Designing a minibinder against At5g61220

The site on At5g61220, a protein from the Brassicaceae, poses a problem of mixed chemistry. Aromatic and aliphatic side chains lie along its helices and adjoining loops, with charged and polar groups among them. A binder must cover the oily surface while offering partners to the polar groups it buries. Nothing here is measured in a laboratory: the structures are computer predictions, and so is the verdict on each change.

Target sequence: MVSSSEVLSLCRALLRAGRQFPDYNIREYSKRRTLDGFRMNKNLTDPSKVTEAYAEAKKQLFVAERVLKVYLAYPPKTKNIMEVKLQ

Starting binder sequence: DSYEYIYFLRFIEKIIFRLEEYIEELAGSDSKKDKKLYKKIVADLEILQKDFESLQAKYYSGSFFFLFNN

Co-folded model of the target and the binder:
């Protein structure tokens, strides 16, 4: 059974990961989705649905952290003109 | 909401492209340091490609992304 402490800890970790993305749209998107997801899971009463939601969110955290780690490890060799303009 | 998933997928695609550029440049080097880096980048690329495919499949199926419950 997933505790409320575990859910809160996961929510904080997702918010922390989401703040590290360089793209404004991704930062705002991840913040909104994380908070919305936390609110929806707070209302769930079925333990198996809570467990499924927690496991899925944990997978998403692992992906986000992995993507960030790779992004930070490999700076651009040359700037893409499109990336420069989108900034 | 479906357009917002695309931002993250595009971000991963940009990283994949960057890793492919590194691989191409390093493939011509005889340096032991560069060969070690090449292997690491290939491993990271494989992981990101699997992540991208998994997220893309969830996008098409309408499944969760970043704690979504529909």
């Amino acid at each position: 059974m997933v505790s409320s402490s575990e859910v809160l800890s996961l929510c904080r970790a997702l918010l922390r990961a989401g703040r590290q993305f360089p793209d404004y749209n991704i930062r705002e998107y991840s913040k909104r989705r994380t908070l919305d997801g936390f609110r929806m899971n707070k209302n769930l009463t079925d333990p198996s649905k809570v467990t499924e939601a927690y496991a899925e969110a944990k997978k998403q955290l692992f992906v986000a952290e992995r993507v960030l780690k790779v992004y930070l490890a490999y700076p651009p060799k040359t700037k893409n003109i499109m990336e420069v303009k989108l900034q | 909401d479906s357009y917002e998933y695309i931002y993250f997928l595009r971000f991963i695609e940009k990283i994949i492209f960057r890793l492919e550029e590194y691989i191409e440049e390093l493939a011509g080097s005889d340096s032991k340091k560069d060969k070690k880096l090449y292997k690491k980048i290939v491993a990271d690329l494989e992981i990101l490609q699997k992540d991208f495919e998994s997220l893309q499949a969830k996008y098409y199926s309408g499944s969760f992304f970043f704690l979504f419950n529909n």

The 70-residue binder meets the target with two helices and a C-terminal loop. Each mutant is built on the best design so far, called the baseline, and compared with it. All substitutions are in the binder.

1. In the binder's loop, F66 lies against target A64, and L67 contacts target L14, T34, G37 and A57. Both backbones hydrogen-bond to target Q60. What happens with F66→L and L67→F? Prediction: the mutant scores about level with the baseline, which stays. L66 only grazes Q60, while F67 keeps L14 and the Q60 bond. Binder F64 loses its own bond to Q60. The contacts thin out, so they do not explain the even result.

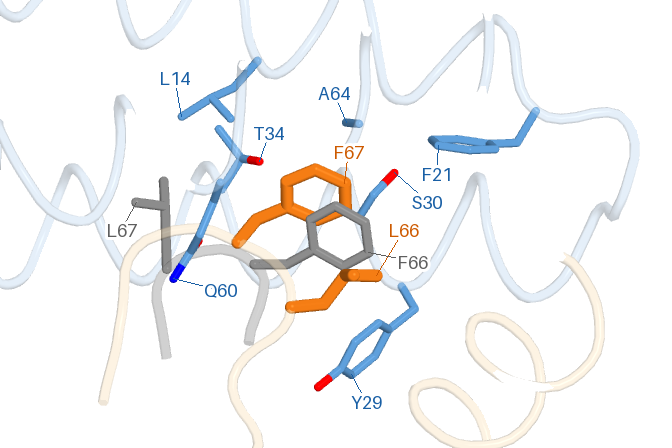
F66→L and L67→F near target L14, Y29, Q60 and A64, with the old binder laid onto the new pose, old side chains in gray, new ones in orange and target residues in blue. The close-ups each come from a single predicted structure, whose polar contacts are dashed; a bond that most other predictions lack is treated as absent in the text.

2. On the first helix, E4 rests on target Y29 and forms a salt bridge with target R32, while F11 sits among target F21, P22, I26, V67 and Y71. What do E4→D and F11→G do together? Prediction: the modelled interface deteriorates, and neither is kept. D4 preserves both interactions, but G11 makes no lasting contact, and binder R18, L19 and E25 each lose one. Removing a ring from a hydrophobic cluster is the likelier cause, especially as glycine also tends to destabilize helices.

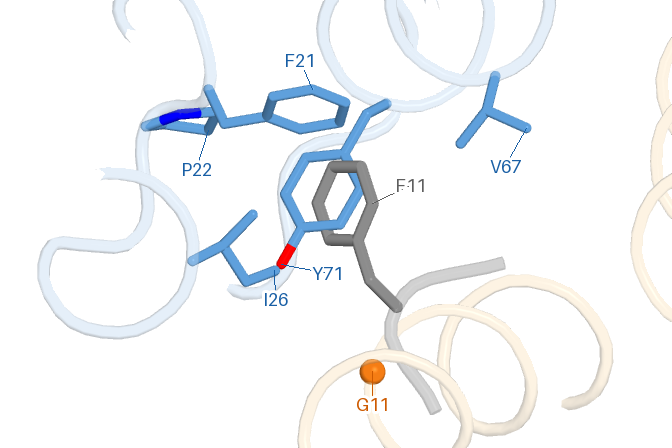
F11→G beside target F21, P22, I26, V67 and Y71.

3. Binder Y22, later in the first helix, lies against target Y74 and K77 and hydrogen-bonds to the backbone of target P75. Loop residue F66 contacts target A64 and Q60. How does Y22→H with F66→M fare? Prediction: a large loss, leaving the baseline in place. H22 retains only Y74, and M66 finds no steady partner. Binder F8, R18 and E25 also give up contacts. Loosening two distant parts of the interface at once may account for the size of the drop.

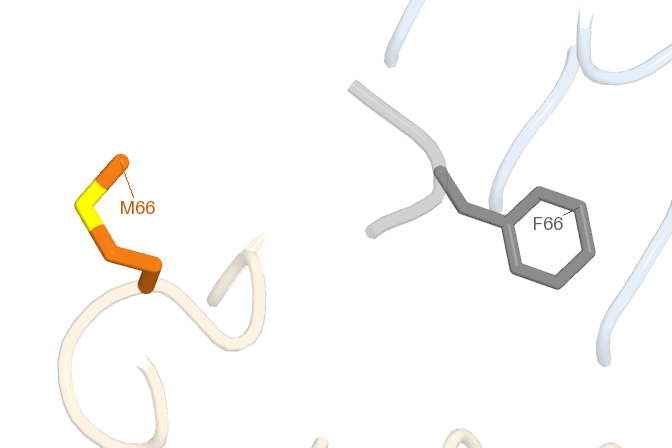
F66→M, with the old binder laid onto the new pose and no target residue near enough to be drawn.

4. Binder E4 pairs with target R32 and touches Y29, and I41 on the second helix leans on target Y74. What follows from E4→N and I41→E? Prediction: the mutant scores below the baseline and is dropped. N4 keeps Y29 but has no charge for the salt bridge. E41 trades nonpolar contact with Y74 for a hydrogen bond. Binder R18 and Y22 lose their bonds to the target backbone, F8 leaves target V67, and binder K40 comes near the like charge of target K69. Either substitution could be responsible.

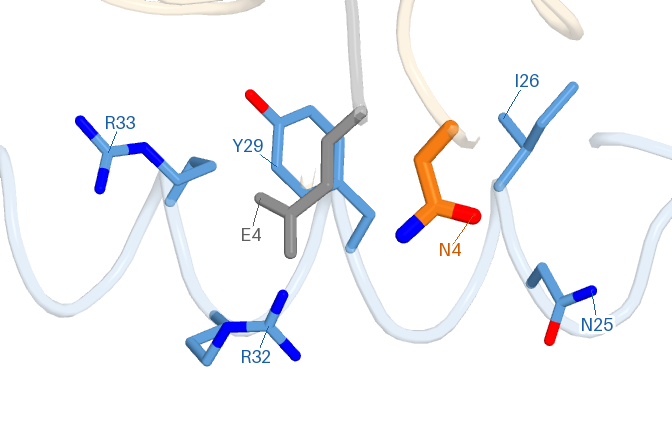
E4→N near target Y29, R32 and R33.

5. Binder Y22 contacts target Y74, P75 and K77, and I47 on the second helix lies along target R66. What is the effect of Y22→H with I47→V? Prediction: a loss, so neither is carried forward. The smaller H22 and V47 only brush Y74 and R66, respectively. Binder R18 loses its hold on Y74 and E25 its packing against K77, although F65 gains a backbone bond to target Q60. Poorer packing is a plausible cause, but the two substitutions cannot be separated.

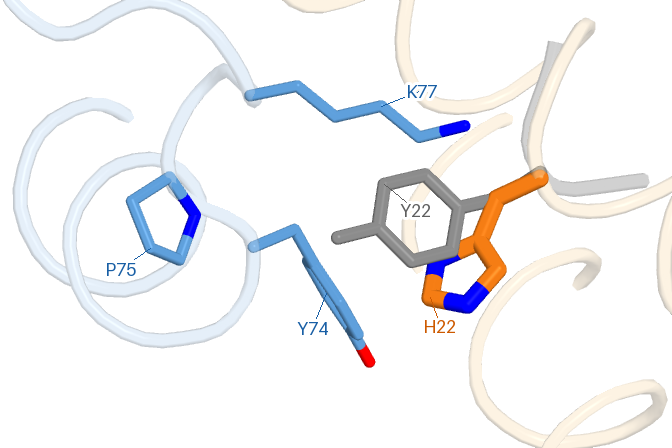
Y22→H beside target Y74, P75 and K77.

6. Binder K14, in the first helix, has no lasting contact with the target. Does K14→G matter? Prediction: essentially no change, and the baseline stands. G14 makes no steady contact either. The interface apparently does not rely on this side chain, and one glycine here seems to be tolerated.

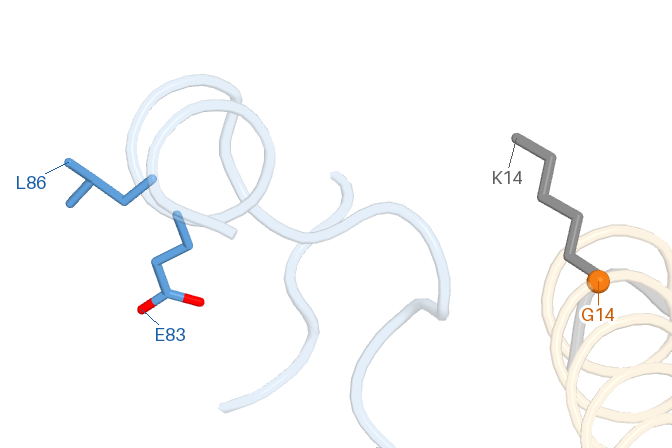
K14→G with target E83 and L86.

7. On the first helix, Y7 rests against target N25, and Y22 contacts target Y74, P75 and K77. What comes of Y7→L and Y22→E? Prediction: the modelled interface improves, and this mutant becomes the baseline. L7 still meets N25, but E22 has no steady partner, and binder R18, L19 and E25 each shed a contact. The contacts do not explain the gain, and neither substitution can be credited alone. Tyrosine at 22 is evidently dispensable in this combination, which cautions against blaming its removal alone for the earlier losses.

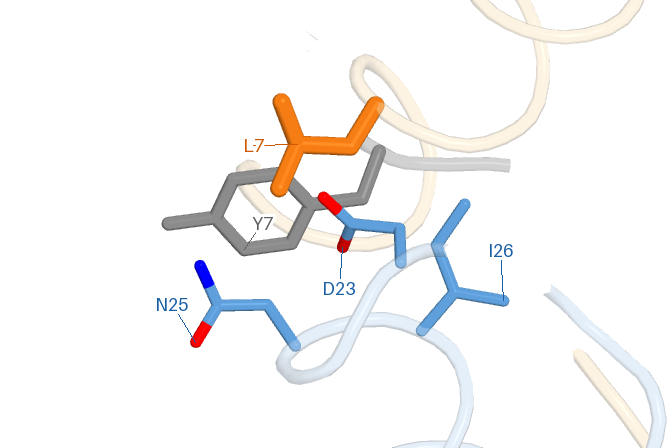
Y7→L near target D23, N25 and I26.

8. The loop sits differently in the new baseline: F66 touches target S30, and F68 lies on target G37 with its backbone bonded to target Q60. How does it respond to F66→N and F68→S? Prediction: the mutant scores below the baseline and is set aside. Neither small polar residue holds on to the target, and binder L67 loses its backbone bond to Q60. The loop probably needs nonpolar bulk to stay seated, which in turn positions its backbone for hydrogen bonding.

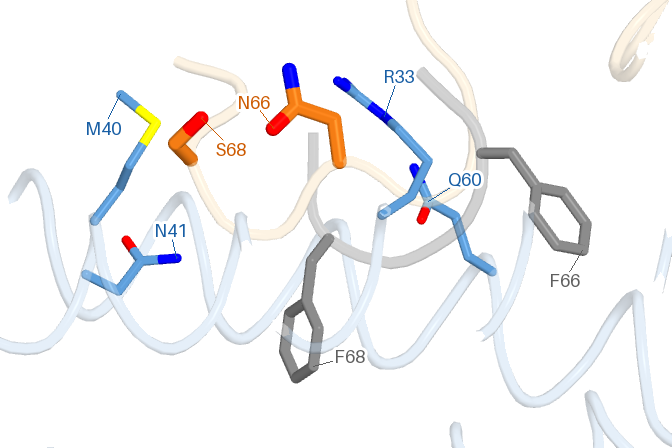
F66→N and F68→S near target R33, M40, N41 and Q60, with the old binder laid onto the new pose.

9. Binder L7, near the start of the first helix, contacts target N25. What does L7→N do? Prediction: the result is about even, so L7 remains. N7 makes only glancing contact with target D23, N25 and I26. This partly polar edge of the site seems to accept an amide as readily as a hydrocarbon.

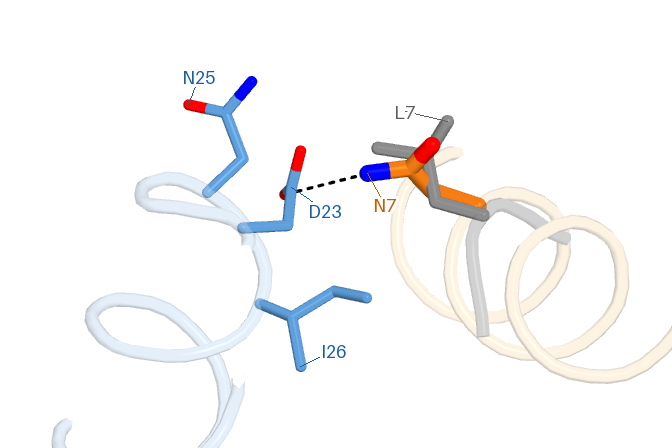
L7→N beside target D23, N25 and I26.

10. Loop residue L67 contacts target L14, S30 and Q60, with a backbone hydrogen bond to Q60. What about L67→H? Prediction: no appreciable difference, and the baseline is retained. H67 keeps the Q60 bond and now lies against target R33, hydrogen-bonding to it as well. This polar interaction may offset the packing given up at L14 and S30.

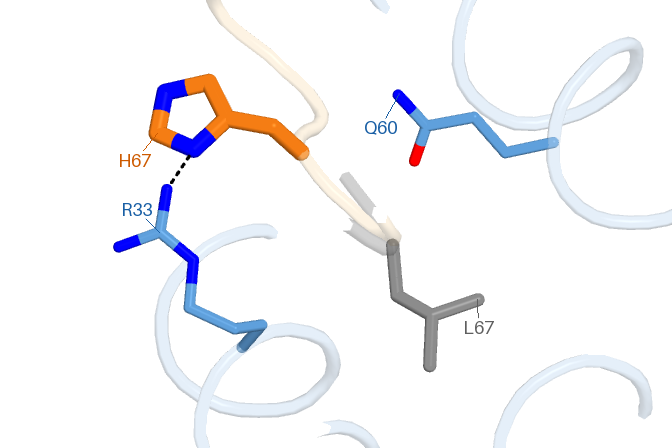
L67→H near target R33 and Q60, with the old binder laid onto the new pose.

11. On the first helix, F8 nestles against target F21, I26 and V67, and L19 touches target Y74. What results from F8→L and L19→R? Prediction: a large loss, and the mutant is discarded. The binder can no longer be placed reliably, so no new contacts can be read. A smaller side chain at 8 could underfill its patch, and a charge at 19 could be ill suited to the nonpolar surface there.

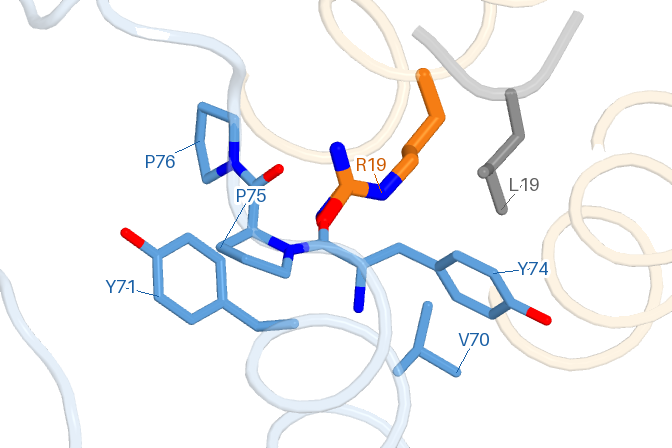
L19→R with target V70, Y71, Y74, P75 and P76.

12. Binder L19 and, from the second helix, K40 both meet target Y74, the first by packing and the second by a hydrogen bond. How does L19→R with K40→F compare? Prediction: it scores far below the baseline, which is unchanged. The binding geometry is again too uncertain to interpret. Both mutants containing R19 behave this way, which casts suspicion on the arginine, though F40 also removes a hydrogen-bond donor.

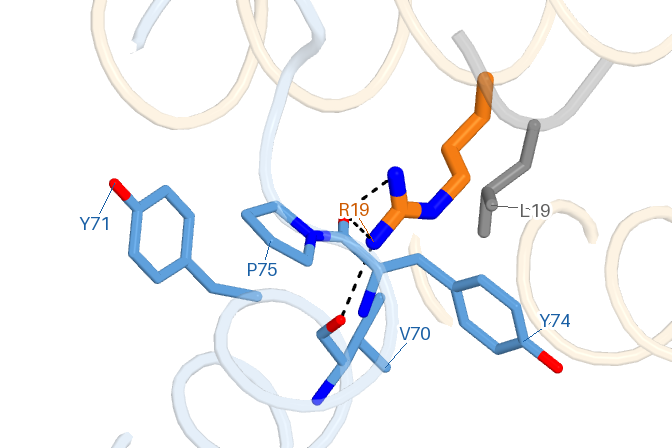
L19→R with target V70, Y71, Y74 and P75.

13. Binder F8 contacts target F21, I26 and V67, while L37 on the second helix just reaches target Y74. What do F8→W and L37→F bring? Prediction: the modelled interface deteriorates sharply, and both are rejected. Yet W8 keeps the old partners and adds target A64, F37 settles against Y74, and binder I15 and R18 gain contacts. Only the packing of binder D44 against Y74 is lost. The contacts do not account for the drop, though the larger rings might strain the fit.

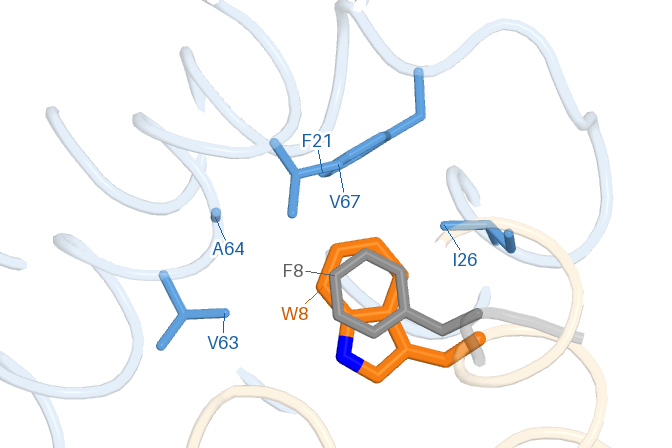
F8→W among target F21, I26, V63, A64 and V67.

14. In this baseline, binder E4 rests on target Y29 and L19 on target Y74, toward opposite ends of the first helix. What is the outcome of E4→T and L19→F? Prediction: a large loss, with no dependable placement of the binder, so the baseline holds. Every mutant replacing L19 has now done this, suggesting that leucine's size and shape matter as well as its lack of charge. Each carries a second substitution, however, so this remains an inference.

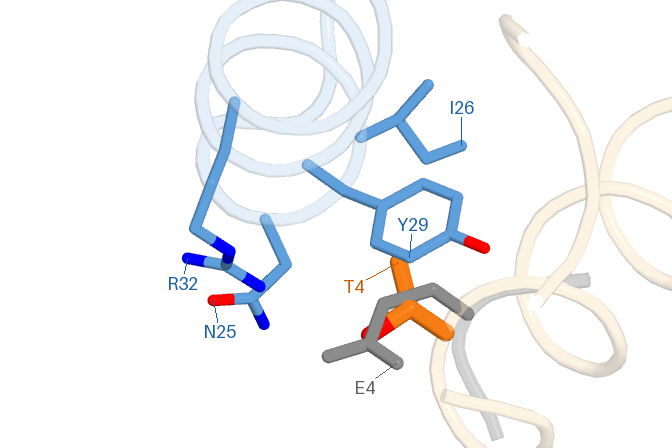
E4→T with target N25, I26, Y29 and R32.

15. Loop residue F66 touches target S30, and L67 contacts target L14, S30 and Q60. What do F66→L and L67→F do on a baseline containing L7 and E22? Prediction: a gain, and the mutant takes over as baseline. L66 lies against target Y29. F67 spans target L14, S30, T34 and A64 while keeping its backbone bond to Q60, so the ring may fill this space more fully than leucine. The same pair makes no difference in mutant 1, so its value appears to depend on the rest of the design and how the loop sits.

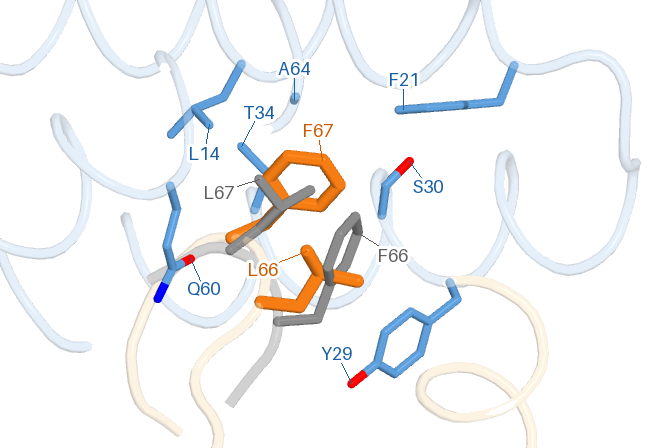
F66→L and L67→F among target L14, Y29, S30, T34, Q60 and A64.

16. Binder F8, on the first helix, now contacts target F21 and I26. What does F8→Y do? Prediction: the mutant scores above the baseline and replaces it. Y8 keeps only F21, with no hydrogen bond to the target evident for its hydroxyl. In the loop, however, binder F68 gains contact with target T34, and binder N70 hydrogen-bonds to target R33. This lone substitution earns the credit, though it may act indirectly by helping the loop settle.

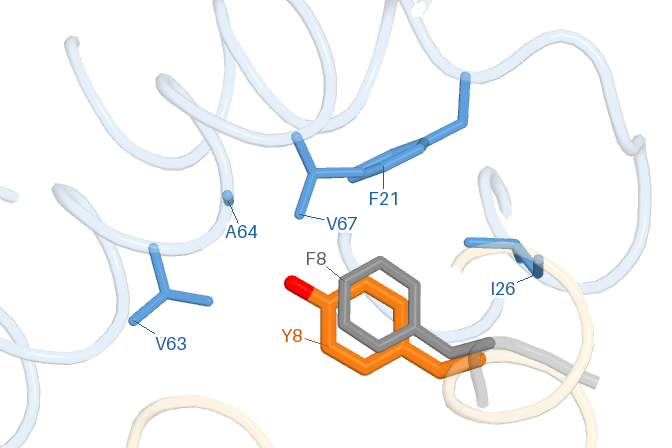
F8→Y near target F21, I26, V63, A64 and V67.

The best design is mutant 16, which carries Y7→L, F8→Y, Y22→E, F66→L and L67→F. It scores far above the starting binder, and its interface is predicted with confidence.

Final binder sequence: DSYEYILYLRFIEKIIFRLEEEIEELAGSDSKKDKKLYKKIVADLEILQKDFESLQAKYYSGSFFLFFNN

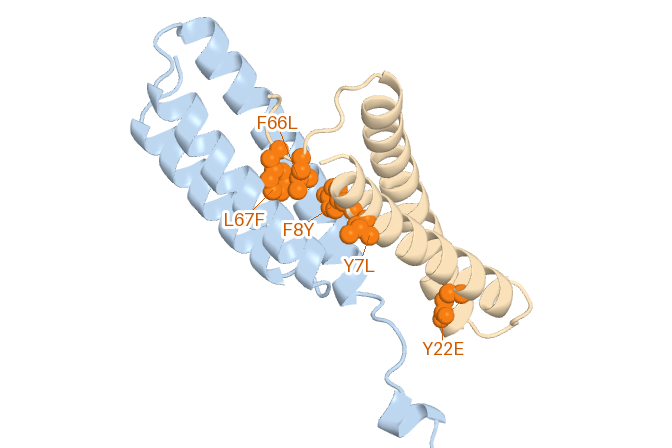
The whole final complex, with the target in pale blue, the binder in pale orange and side chains that differ from the start as orange spheres.

For this target, the predictions favor a nonpolar core with polar contacts around it. On the binder's first helix, that means tyrosine at 8 against target F21, phenylalanine at 11 among target F21, P22, I26, V67 and Y71, and leucine at 19 against target Y74. Binder I12, I15 and L48 cover the target's V67, V70 and Y71, though they are never varied. Target Y74 also receives packing from binder I41 and hydrogen bonds from binder R18, K40 and D44. In the final model, binder E4, D51 and K58 pair with the opposite charges of target R32, R66 and E56.

In the loop, the predictions favor bulky nonpolar residues: binder L66 beside target Y29, and F67 and F68 around target L14, with backbone hydrogen bonds to target R33 and Q60. Binder positions 7 and 14 appear tolerant, and 22 need not be aromatic. The changes to avoid, each seen only in a double mutant, are glycine at 11, arginine or phenylalanine at 19, leucine or tryptophan at 8, loss of the acid at 4, and small polar residues at 66 and 68. Extra contacts alone do not guarantee better predicted binding.